# Reading a minibinder interface on dolichol-phosphate mannosyltransferase

The target was dolichol-phosphate mannosyltransferase from Sordariomycetes.

Target sequence: MTAVPENRLKAPFSVIVHPFDSPTRHSCAYELVTANSAGARHALVFIGGLTDGPHTTPYIRTIAHQLATSDAAKDLGYSVFELRMSSSFHGYGFKRLTDDVADLSALVTHLKDNLGRDKIVFLGHSTGCQDQMAYAKAMKAGTSPEVSGFILQGPVSDRECLVPYFKPGEHDMTVAATERMIKEGKADVIVPPEYMPEMITAPHSAYRWHSLVSFNGDDDFFSSDLPDERLADEWSQFTKPVLVLPSEKDECVPKTIDVPKNVARWKSFCPPGVFSEFSGSIPGASHAVEQPDAQLWVADRVTKFLKSLE

Starting minibinder sequence: MEDIRAYQEIEYKFEKIDDDTTKLKETANLNIQTGDKIKKFQAITEYYINKDGKFIVNPDSYRFEY

This is the structural model for those sequences.
């Protein structure tokens, strides 16, 4: 297996800019130009995590390269799109999963109706996984357009990730404070920065902070302590195949968390045939899959998954 | 104590570099409003547009400014 050269990930690259009509002003998708992207029949849509925007996650460029050049993938007909949403960059702290679902729905409609793409598959990194959990529910309910599959890379709990960064008592205090703000009709008001760990620099609404850090909050899909009822409600909503790719060396996952056990629980609540056999922990990978060999491993599993959708 | 609100606005600035190349500075202005006062933070991405109209991304151009 040949690692992707480091200079390719740092070199300038070409995109086609696709503005699209969305509830969010200035929404754009950026299609990576590759050897075979001009003839693509299908679309792989990359959904970034917290603080991300288009182009901030290098491993997607390795995947796009492999989809265009590998013997196993080059004829599958996928080109890769990176999405700008209202929650991109600092917007994540004061937008909601419902805003993301609306932007993704508009993009899927655009891809199908204006670009003629047949299969649409999401690949989400980090909180881009939470976006897909919410999208699957909207899709099953008939309120969002159909996609053909879901790829969850690094599905981590923000609540569990942040535990070590709270001072004693601080987590309980900020959860209670945001609950009070929400009850007072101030869900969209920005919380004081001192209510958040120092590393959190983006402004957060009371709703979004509560959603991310409270037990069983609206963003809380991957915490190991969630009740079976919540997991069954969320994972049973997938009506299309799901590929789950946790990072083996994920720095956002506390060492006390048994990731294989969590994944097995999630799988147990999926409808039959939904949870892809190509799922698995990415060997040696950091949260954003910074390691070249890990990126190739992901590209191979993505290729197998996409082929299985044929 | 005044409520704090946030919203984003996108700004585009074009700069001709030479006959074949235009630079596009795309700025996502994060506006934090307290009463009538607004503070801005910027997320910046830069593109080079060649004479064929293709957008070239420099991965190192992304940055925040205050």
């Amino acid at each position: 297996m040949t690692a992707v050269p480091e200079n390719r990930l740092k070199a300038p690259f070409s995109v086609i800019v696709h503005p699209f009509d969305s509830p969010t002003r200035h929404s754009c998708a950026y299609e990576l130009v590759t050897a075979n992207s001009a003839g693509a029949r299908h679309a792989l849509v990359f959904i970034g995590g917290l603080t991300d925007g288009p182009h901030t996650t290098p491993y997607i460029r390795t995947i796009a390269h492999q989809l265009a050049t590998s013997d196993a993938a080059k004829d599958l007909g996928y080109s890769v799109f990176e999405l700008r949403m209202s929650s991109s960059f600092h917007g994540y702290g004061f937008k909601r999963l419902t805003d993301d679902v609306a932007d993704l729905s508009a993009l899927v409609t655009h891809l199908k109706d204006n670009l003629g793409r047949d299969k649409i598959v999401f690949l989400g990194h980090s909180t881009g996984c939470q976006d897909q959990m919410a999208y699957a529910k909207a899709m099953k309910a008939g309120t969002s357009p159909e996609v053909s599959g879901f790829i969850l890379q690094g599905p981590v709990s923000d609540r569990e990730c942040l535990v070590p960064y709270f001072k004693p008592g601080e987590h309980d205090m900020t959860v209670a404070a945001t609950e009070r703000m929400i009850k007072e009709g101030k869900a969209d008001v920005i919380v004081p920065p001192e209510y958040m760990p120092e590393m959190i620099t983006a402004p957060h609404s009371a709703y979004r902070w509560h959603s991310l850090v409270s037990f069983n909050g609206d963003d809380d899909f991957f915490s190991s302590d969630l009740p079976d009822e919540r997991l069954a409600d969320e994972w049973s909503q997938f009506t299309k195949p799901v590929l789950v790719l946790p990072s083996e060396k994920d720095e956002c996952v506390p060492k006390t968390i048994d990731v294989p056990k969590n994944v097995a629980r999630w799988k147990s609540f999926c409808p039959p045939g939904v949870f892809s056999e190509f799922s698995g922990s990415i060997p040696g990978a950091s949260h954003a899959v910074e390691q070249p060999d890990a990126q190739l491993w992901v590209a191979d599993r993505v290729t197998k998954f996409l082929k299985s959708l044929e | 104590m005044e409520d704090i609100r946030a919203y984003q606005e996108i700004e585009y600035k074009f700069e001709k570099i030479d006959d074949d190349t235009t630079k596009l500075k795309e700025t996502a202005n994060l506006n934090i409003q307290t009463g009538d006062k607004i503070k801005k933070f910027q997320a910046i991405t830069e593109y080079y547009i060649n004479k064929d109209g293709k957008f070239i991304v420099n991965p190192d151009s992304y940055r925040f400014e205050y």

All structures and outcomes described here were computed rather than measured, so they are plausible but untested predictions.

## The fourth strand and the loop after it

The first step made F55L/P59M in the starting design, which served as the initial reference. Binder Phe55, on the fourth strand, formed a backbone hydrogen bond with target Val15 and rested against Val17. In the following loop, binder Pro59 lay against target Lys10, Ala11 and Phe13. The variant scored far below the reference and was dropped. It could not be placed reliably on the target. Losing the aromatic ring or the rigid proline may have loosened the pairing between the two proteins' strands, but the effects could not be separated.

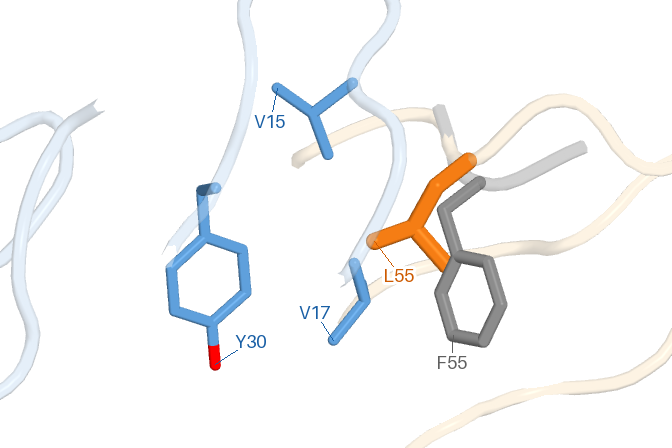
F55L beside target Val15, Val17 and Tyr30, with the old side chain in gray, the new one in orange and target residues in blue. Only one of the repeated predictions is pictured each time, with dashes for its possible hydrogen bonds; some don't hold up in repeat predictions, and the text doesn't count them.

## The amino terminus and the first and third strands

The second step was I4V/Y47E. Binder Ile4 touched target Ile190 and shared a backbone hydrogen bond with it, while binder Tyr47 lay against target Tyr30 and His55, hydrogen bonding to the latter. The result was a predicted loss, and the reference stood. Val4 kept both interactions with Ile190, but Glu47 only grazed His55. Elsewhere, the binder gained contacts with target Cys28, Val33 and Arg84 and lost others at Thr56 and Phe89. Removing the tyrosine was the likelier cause, since glutamate offers little surface to aromatic neighbours, although neither change was tested alone.

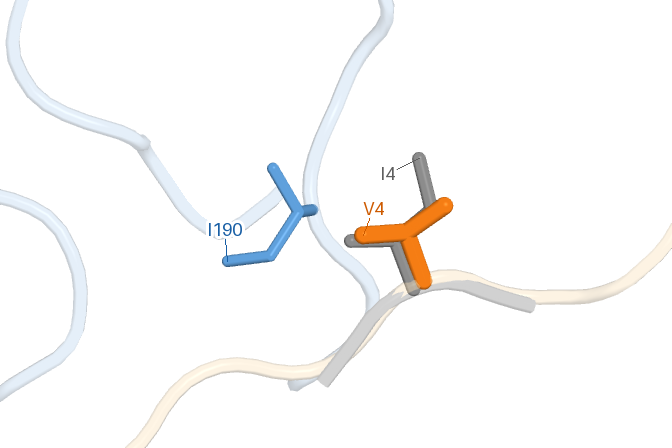
The binder's I4V change next to target Ile190.

Next came D3Q/A6L. Binder Asp3 formed a salt bridge with target Lys186 and also touched Val189, and binder Ala6 sat against target Phe94 and Ile190. This pair underperformed badly in silico and was set aside. No dependable binding arrangement emerged. Glutamine lacks the charge for a salt bridge, and leucine may have been too large for a space that held a methyl group; either could account for the loss.

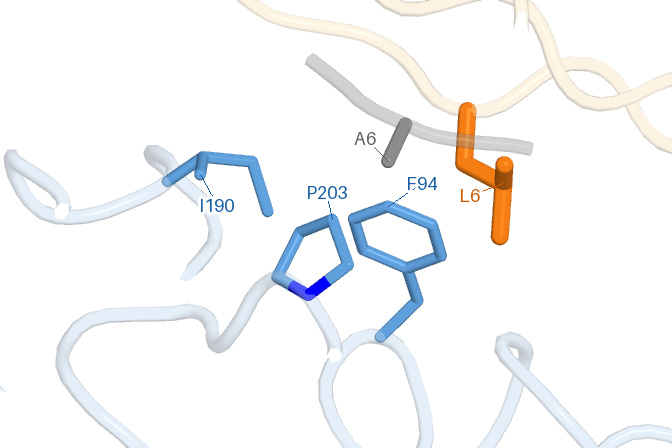
A6L among target Phe94, Ile190 and Pro203.

The fourth step introduced Y7R/F41K. Binder Tyr7, on the first strand, only brushed target Phe94, and binder Phe41, on the third, had no consistent partner on the target. The variant scored far above the starting design and became the reference. Arg7 remained at the fringe of Phe94, whereas Lys41 hydrogen bonded to the backbone of target Thr201. The unchanged binder Gln8 gained hydrogen bonds to the backbone of target Ser88, His90 and Gly91, although binder Phe64 lost contact with target Phe89. Exposed backbone groups suit polar partners, and replacing the aromatic residues may have let Gln8 reach them. Neither change could be credited alone.

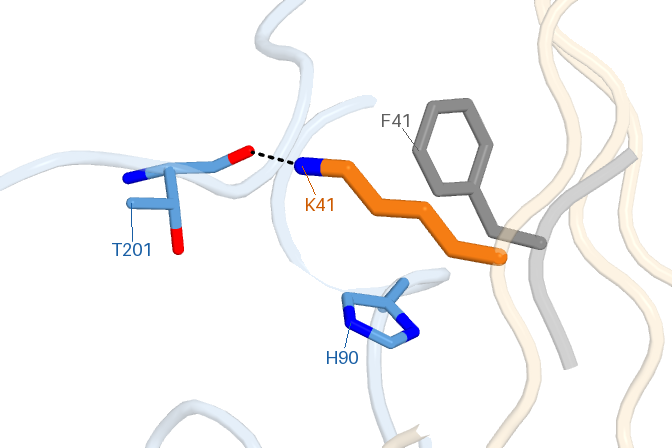
F41K shown with target His90 and Thr201.

In the fifth step, R7I replaced the binder arginine that lightly touched target Phe94. A large predicted loss followed, so Arg7 stayed. Ile7 made equally little contact with Phe94. Binder Ala6 lost a contact that it had acquired with target Pro203, and binder Tyr66 gained one with target His90. These small shifts did not explain the size of the loss, though the position may prefer a polar side chain to a bulky hydrophobic one.

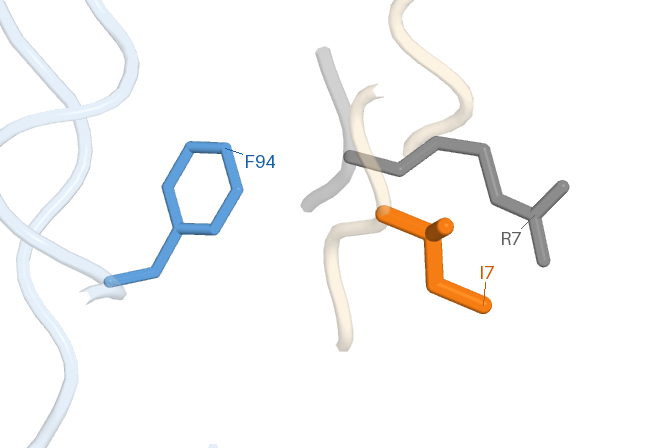
The R7I change beside target Phe94.

The sixth step, K41Y, exchanged the binder lysine that hydrogen bonded to the backbone of target Thr201. It scored far below the reference and was discarded. Tyr41 found no lasting contact with the target. Binder Gln8 gave up its bonds to target Ser88 and His90, instead bonding to the backbone of Ser86 and touching Phe94, and binder Ala6 left target Pro203. Because the original phenylalanine had also failed to engage, a reasonable inference was that an aromatic ring here interfered with the seating of Gln8.

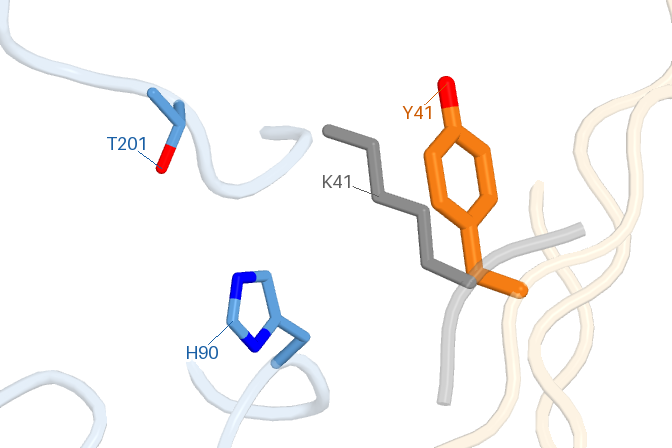
K41Y near target His90 and Thr201.

## The outer strands and neighbouring loops

The seventh step combined R5T/K41N/D60Y. Binder Arg5 skimmed target Asp188, Val189 and Ile190, binder Lys41 bonded to the backbone of target Thr201, and binder Asp60 just reached target Lys10. The combination underperformed in silico and was not kept. Thr5 retained only a faint contact with Ile190, Asn41 grazed target His90 without bonding to Thr201, and Tyr60 settled against Lys10. Binder Gln8 lost its bond to target Gly91, and binder Ala28 lost contact with target Phe89. The added packing at Lys10 apparently did not offset these losses.

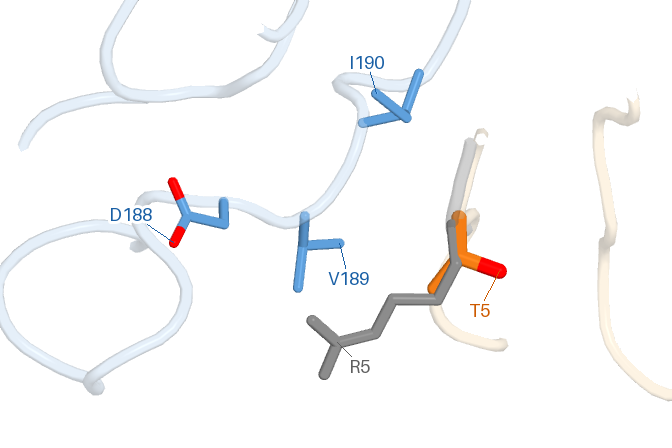
R5T alongside target Asp188, Val189 and Ile190.

R7P/I56V/P59I made up the eighth step. In the reference, binder Arg7 brushed target Phe94, binder Ile56 lightly touched target Pro12, Phe13 and Ser14, and binder Pro59 rested on target Lys10, Ala11 and Phe13. The predicted loss was large, leaving the reference unchanged. The variant had no well-defined position on the target. Proline lacks a backbone amide hydrogen and may have disrupted the first strand, while its removal at position 59 may have relaxed a useful loop shape.

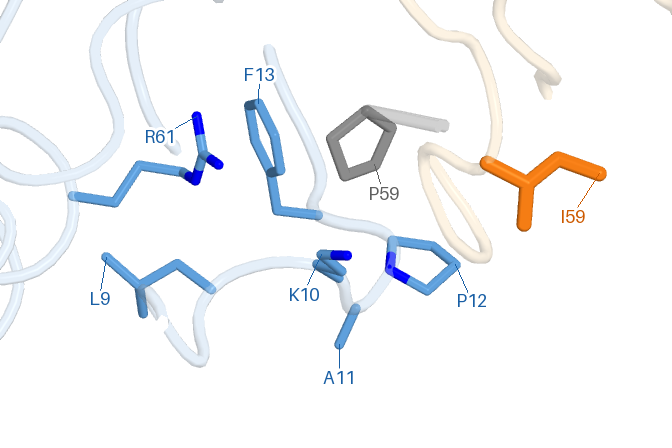
P59I, with the variant laid onto the reference pose, near target Lys10, Ala11, Pro12 and Phe13.

The ninth step tried D3V/A6Y/F64L. Binder Asp3 supplied the salt bridge to target Lys186, binder Ala6 fitted against target Phe94, Ile190 and Pro203, and binder Phe64 leaned on target His90. The design scored far below the reference and was abandoned. Its placement was too uncertain for contacts to be read. As in the third step, a lost charge at position 3 came with extra bulk at position 6, so both remained suspects, along with the missing ring at position 64.

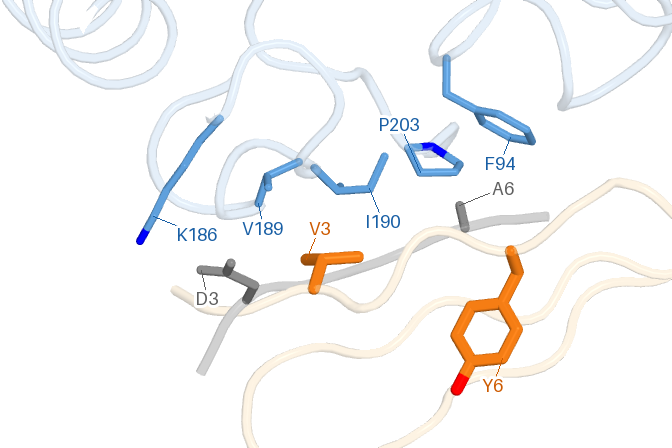
A6Y and D3V, overlaid on the reference pose, with target Phe94, Lys186, Val189, Ile190 and Pro203.

In the tenth step, the changes were R7N/V57I. Binder Arg7 lay at the margin of target Phe94. Binder Val57 shared a backbone hydrogen bond with target Phe13 and nestled among Phe13, Val15 and His55. The pair underperformed by a wide margin in silico and was dropped. No reliable complex was predicted. Isoleucine is only one carbon larger than valine, which could matter in a snug site, but asparagine is a poor strand former and may have contributed at position 7.

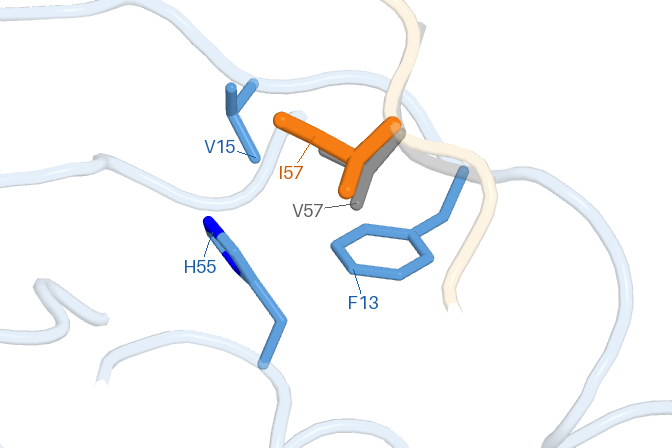
V57I among target Phe13, Val15 and His55.

The eleventh step, K54E, reversed the charge of a residue on the binder's fourth strand that had no persistent target contact. It produced a predicted gain, and the reference now carried Y7R/F41K/K54E. Glu54 only just reached target Ser14, so direct contacts did not explain the improvement. A more favorable distribution of surface charge was one possibility.

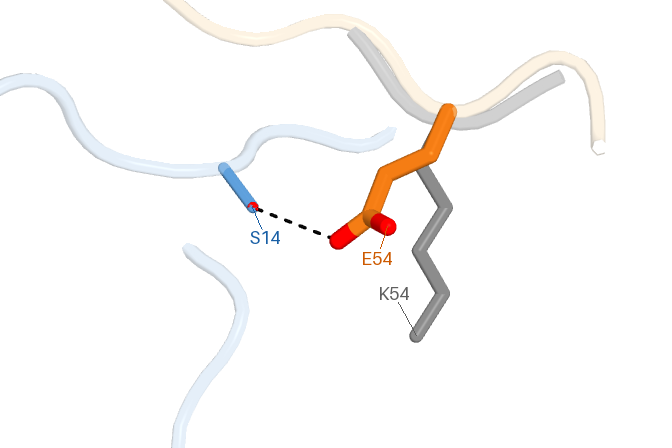
The binder's K54E change near target Ser14.

## Around target His55, Phe89 and His90

The twelfth step made R7S/K41A/Y62V. In this reference, binder Arg7 grazed target Phe94, and binder Lys41 now made only light contact with target His90 and Thr201. Binder Tyr62 hydrogen bonded to the backbone of target Thr51 and lay against Thr56 and Phe89. The variant outperformed the reference in silico and replaced it.

Ser7 brushed Phe94, Ala41 brushed His90, and Val62 loosely bordered target Pro54, His55, Thr56 and Phe89. Binder Phe64 regained its contact with Phe89, while binder Ala28 lost its own. Smaller side chains may have let the two phenylalanines meet, although no single change was isolated. Evidently neither Arg7 nor Lys41 was indispensable, suggesting that the earlier gain owed something to removing aromatic bulk.

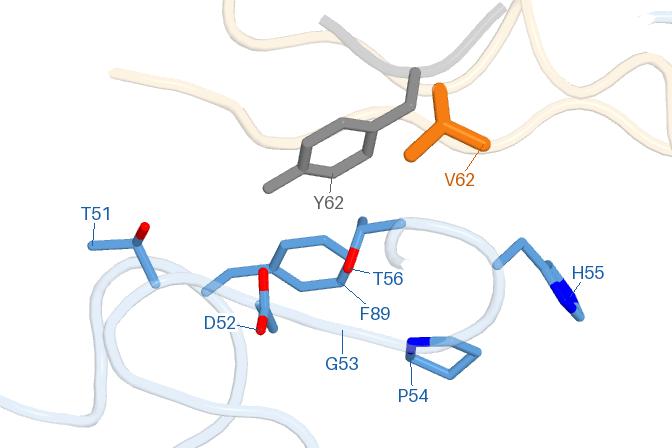
Y62V with nearby target residues, including Thr51, Pro54, His55, Thr56 and Phe89.

Q8H/L30K/Y66N followed as the thirteenth step. Binder Gln8 bonded to the backbone of target Ser88, His90 and Gly91, binder Leu30 sat against target His90, Phe94 and Pro203, and binder Tyr66 skimmed target His90 and Thr201. The outcome was a large predicted loss, and none of the changes was kept. The variant could not be positioned with any certainty. Histidine may have been unable to reproduce glutamine's bonding geometry, and lysine would have brought a charge onto a largely nonpolar patch.

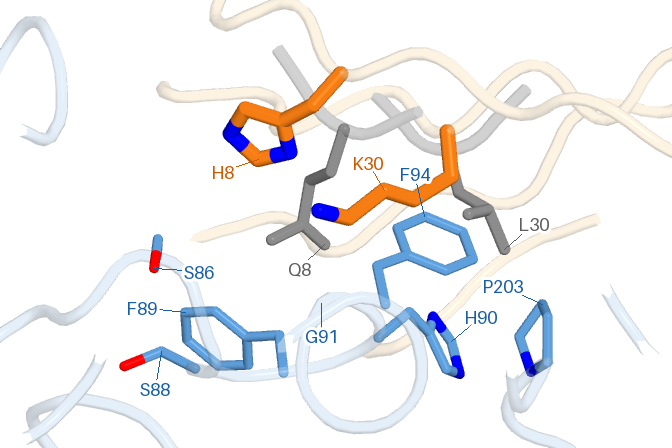
L30K and Q8H beside target Ser88, Phe89, His90, Gly91, Phe94 and Pro203.

The fourteenth step was V57D, at the binder valine that paired with the backbone of target Phe13 and contacted Phe13, Val15 and His55. It scored far below the reference, which was retained. No convincing bound arrangement was found. Aspartate probably paid a penalty for burying its charge beside hydrophobic residues, and it is also less suited to a strand than valine.

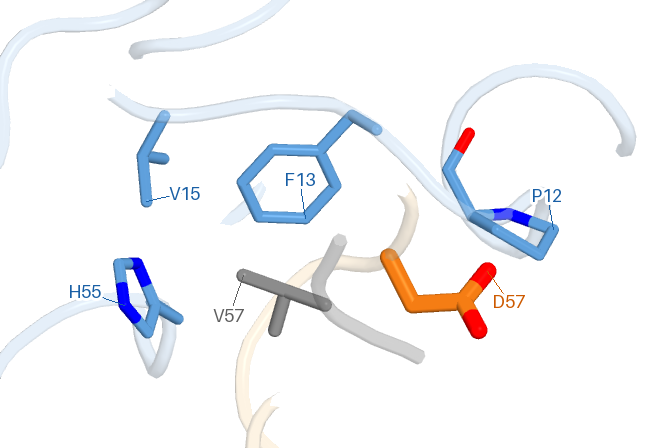
V57D, superposed on the reference pose, with target Pro12, Phe13, Val15 and His55.

## The whole interface

The best design came from the twelfth step and differed from the start by Y7S/F41A/K54E/Y62V. It scored far above the starting design, and its interface was predicted with confidence.

Final sequence: MEDIRASQEIEYKFEKIDDDTTKLKETANLNIQTGDKIKKAQAITEYYINKDGEFIVNPDSVRFEY

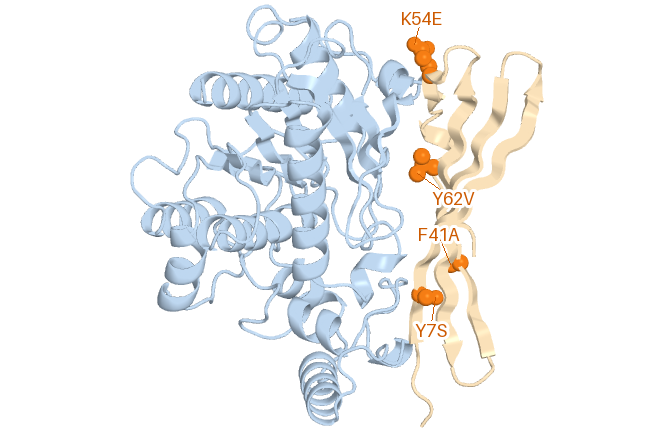
The final complex, with the target in pale blue, the binder in pale orange and the side chains that differ from the start as orange spheres.

The predictions favored a binder strand paired with the backbone of target Phe13 and Val15, with an aromatic residue at binder position 55, a compact hydrophobic one at 57 and proline at 59. Of these, only Val57 was tested alone. Nearby, binder Tyr47 offered a ring and a hydrogen bond to target His55. Binder Glu26, which was never varied, bonded to target Tyr30 and formed a salt bridge with Arg84.

Across the rest of the site, the favored designs kept binder Gln8 to bond with the target backbone around His90, along with nonpolar Leu30 and aromatic Phe64 to cover the patch formed by target Phe89, His90, Phe94 and Pro203. They also kept the binder's acidic Asp3 beside target Lys186, a backbone bond from its Ile4 to target Ile190, and its small Ala6. Most of this evidence came from combined changes.

The predicted gains arose around these core contacts, ending with small side chains at binder positions 7, 41 and 62 and an acidic one at 54. The predictions argued most directly against isoleucine at 7, an aromatic ring at 41 and aspartate at 57, and more tentatively against bulk at 6, a charge at 30 or 47, and the removal of Asp3 or Pro59.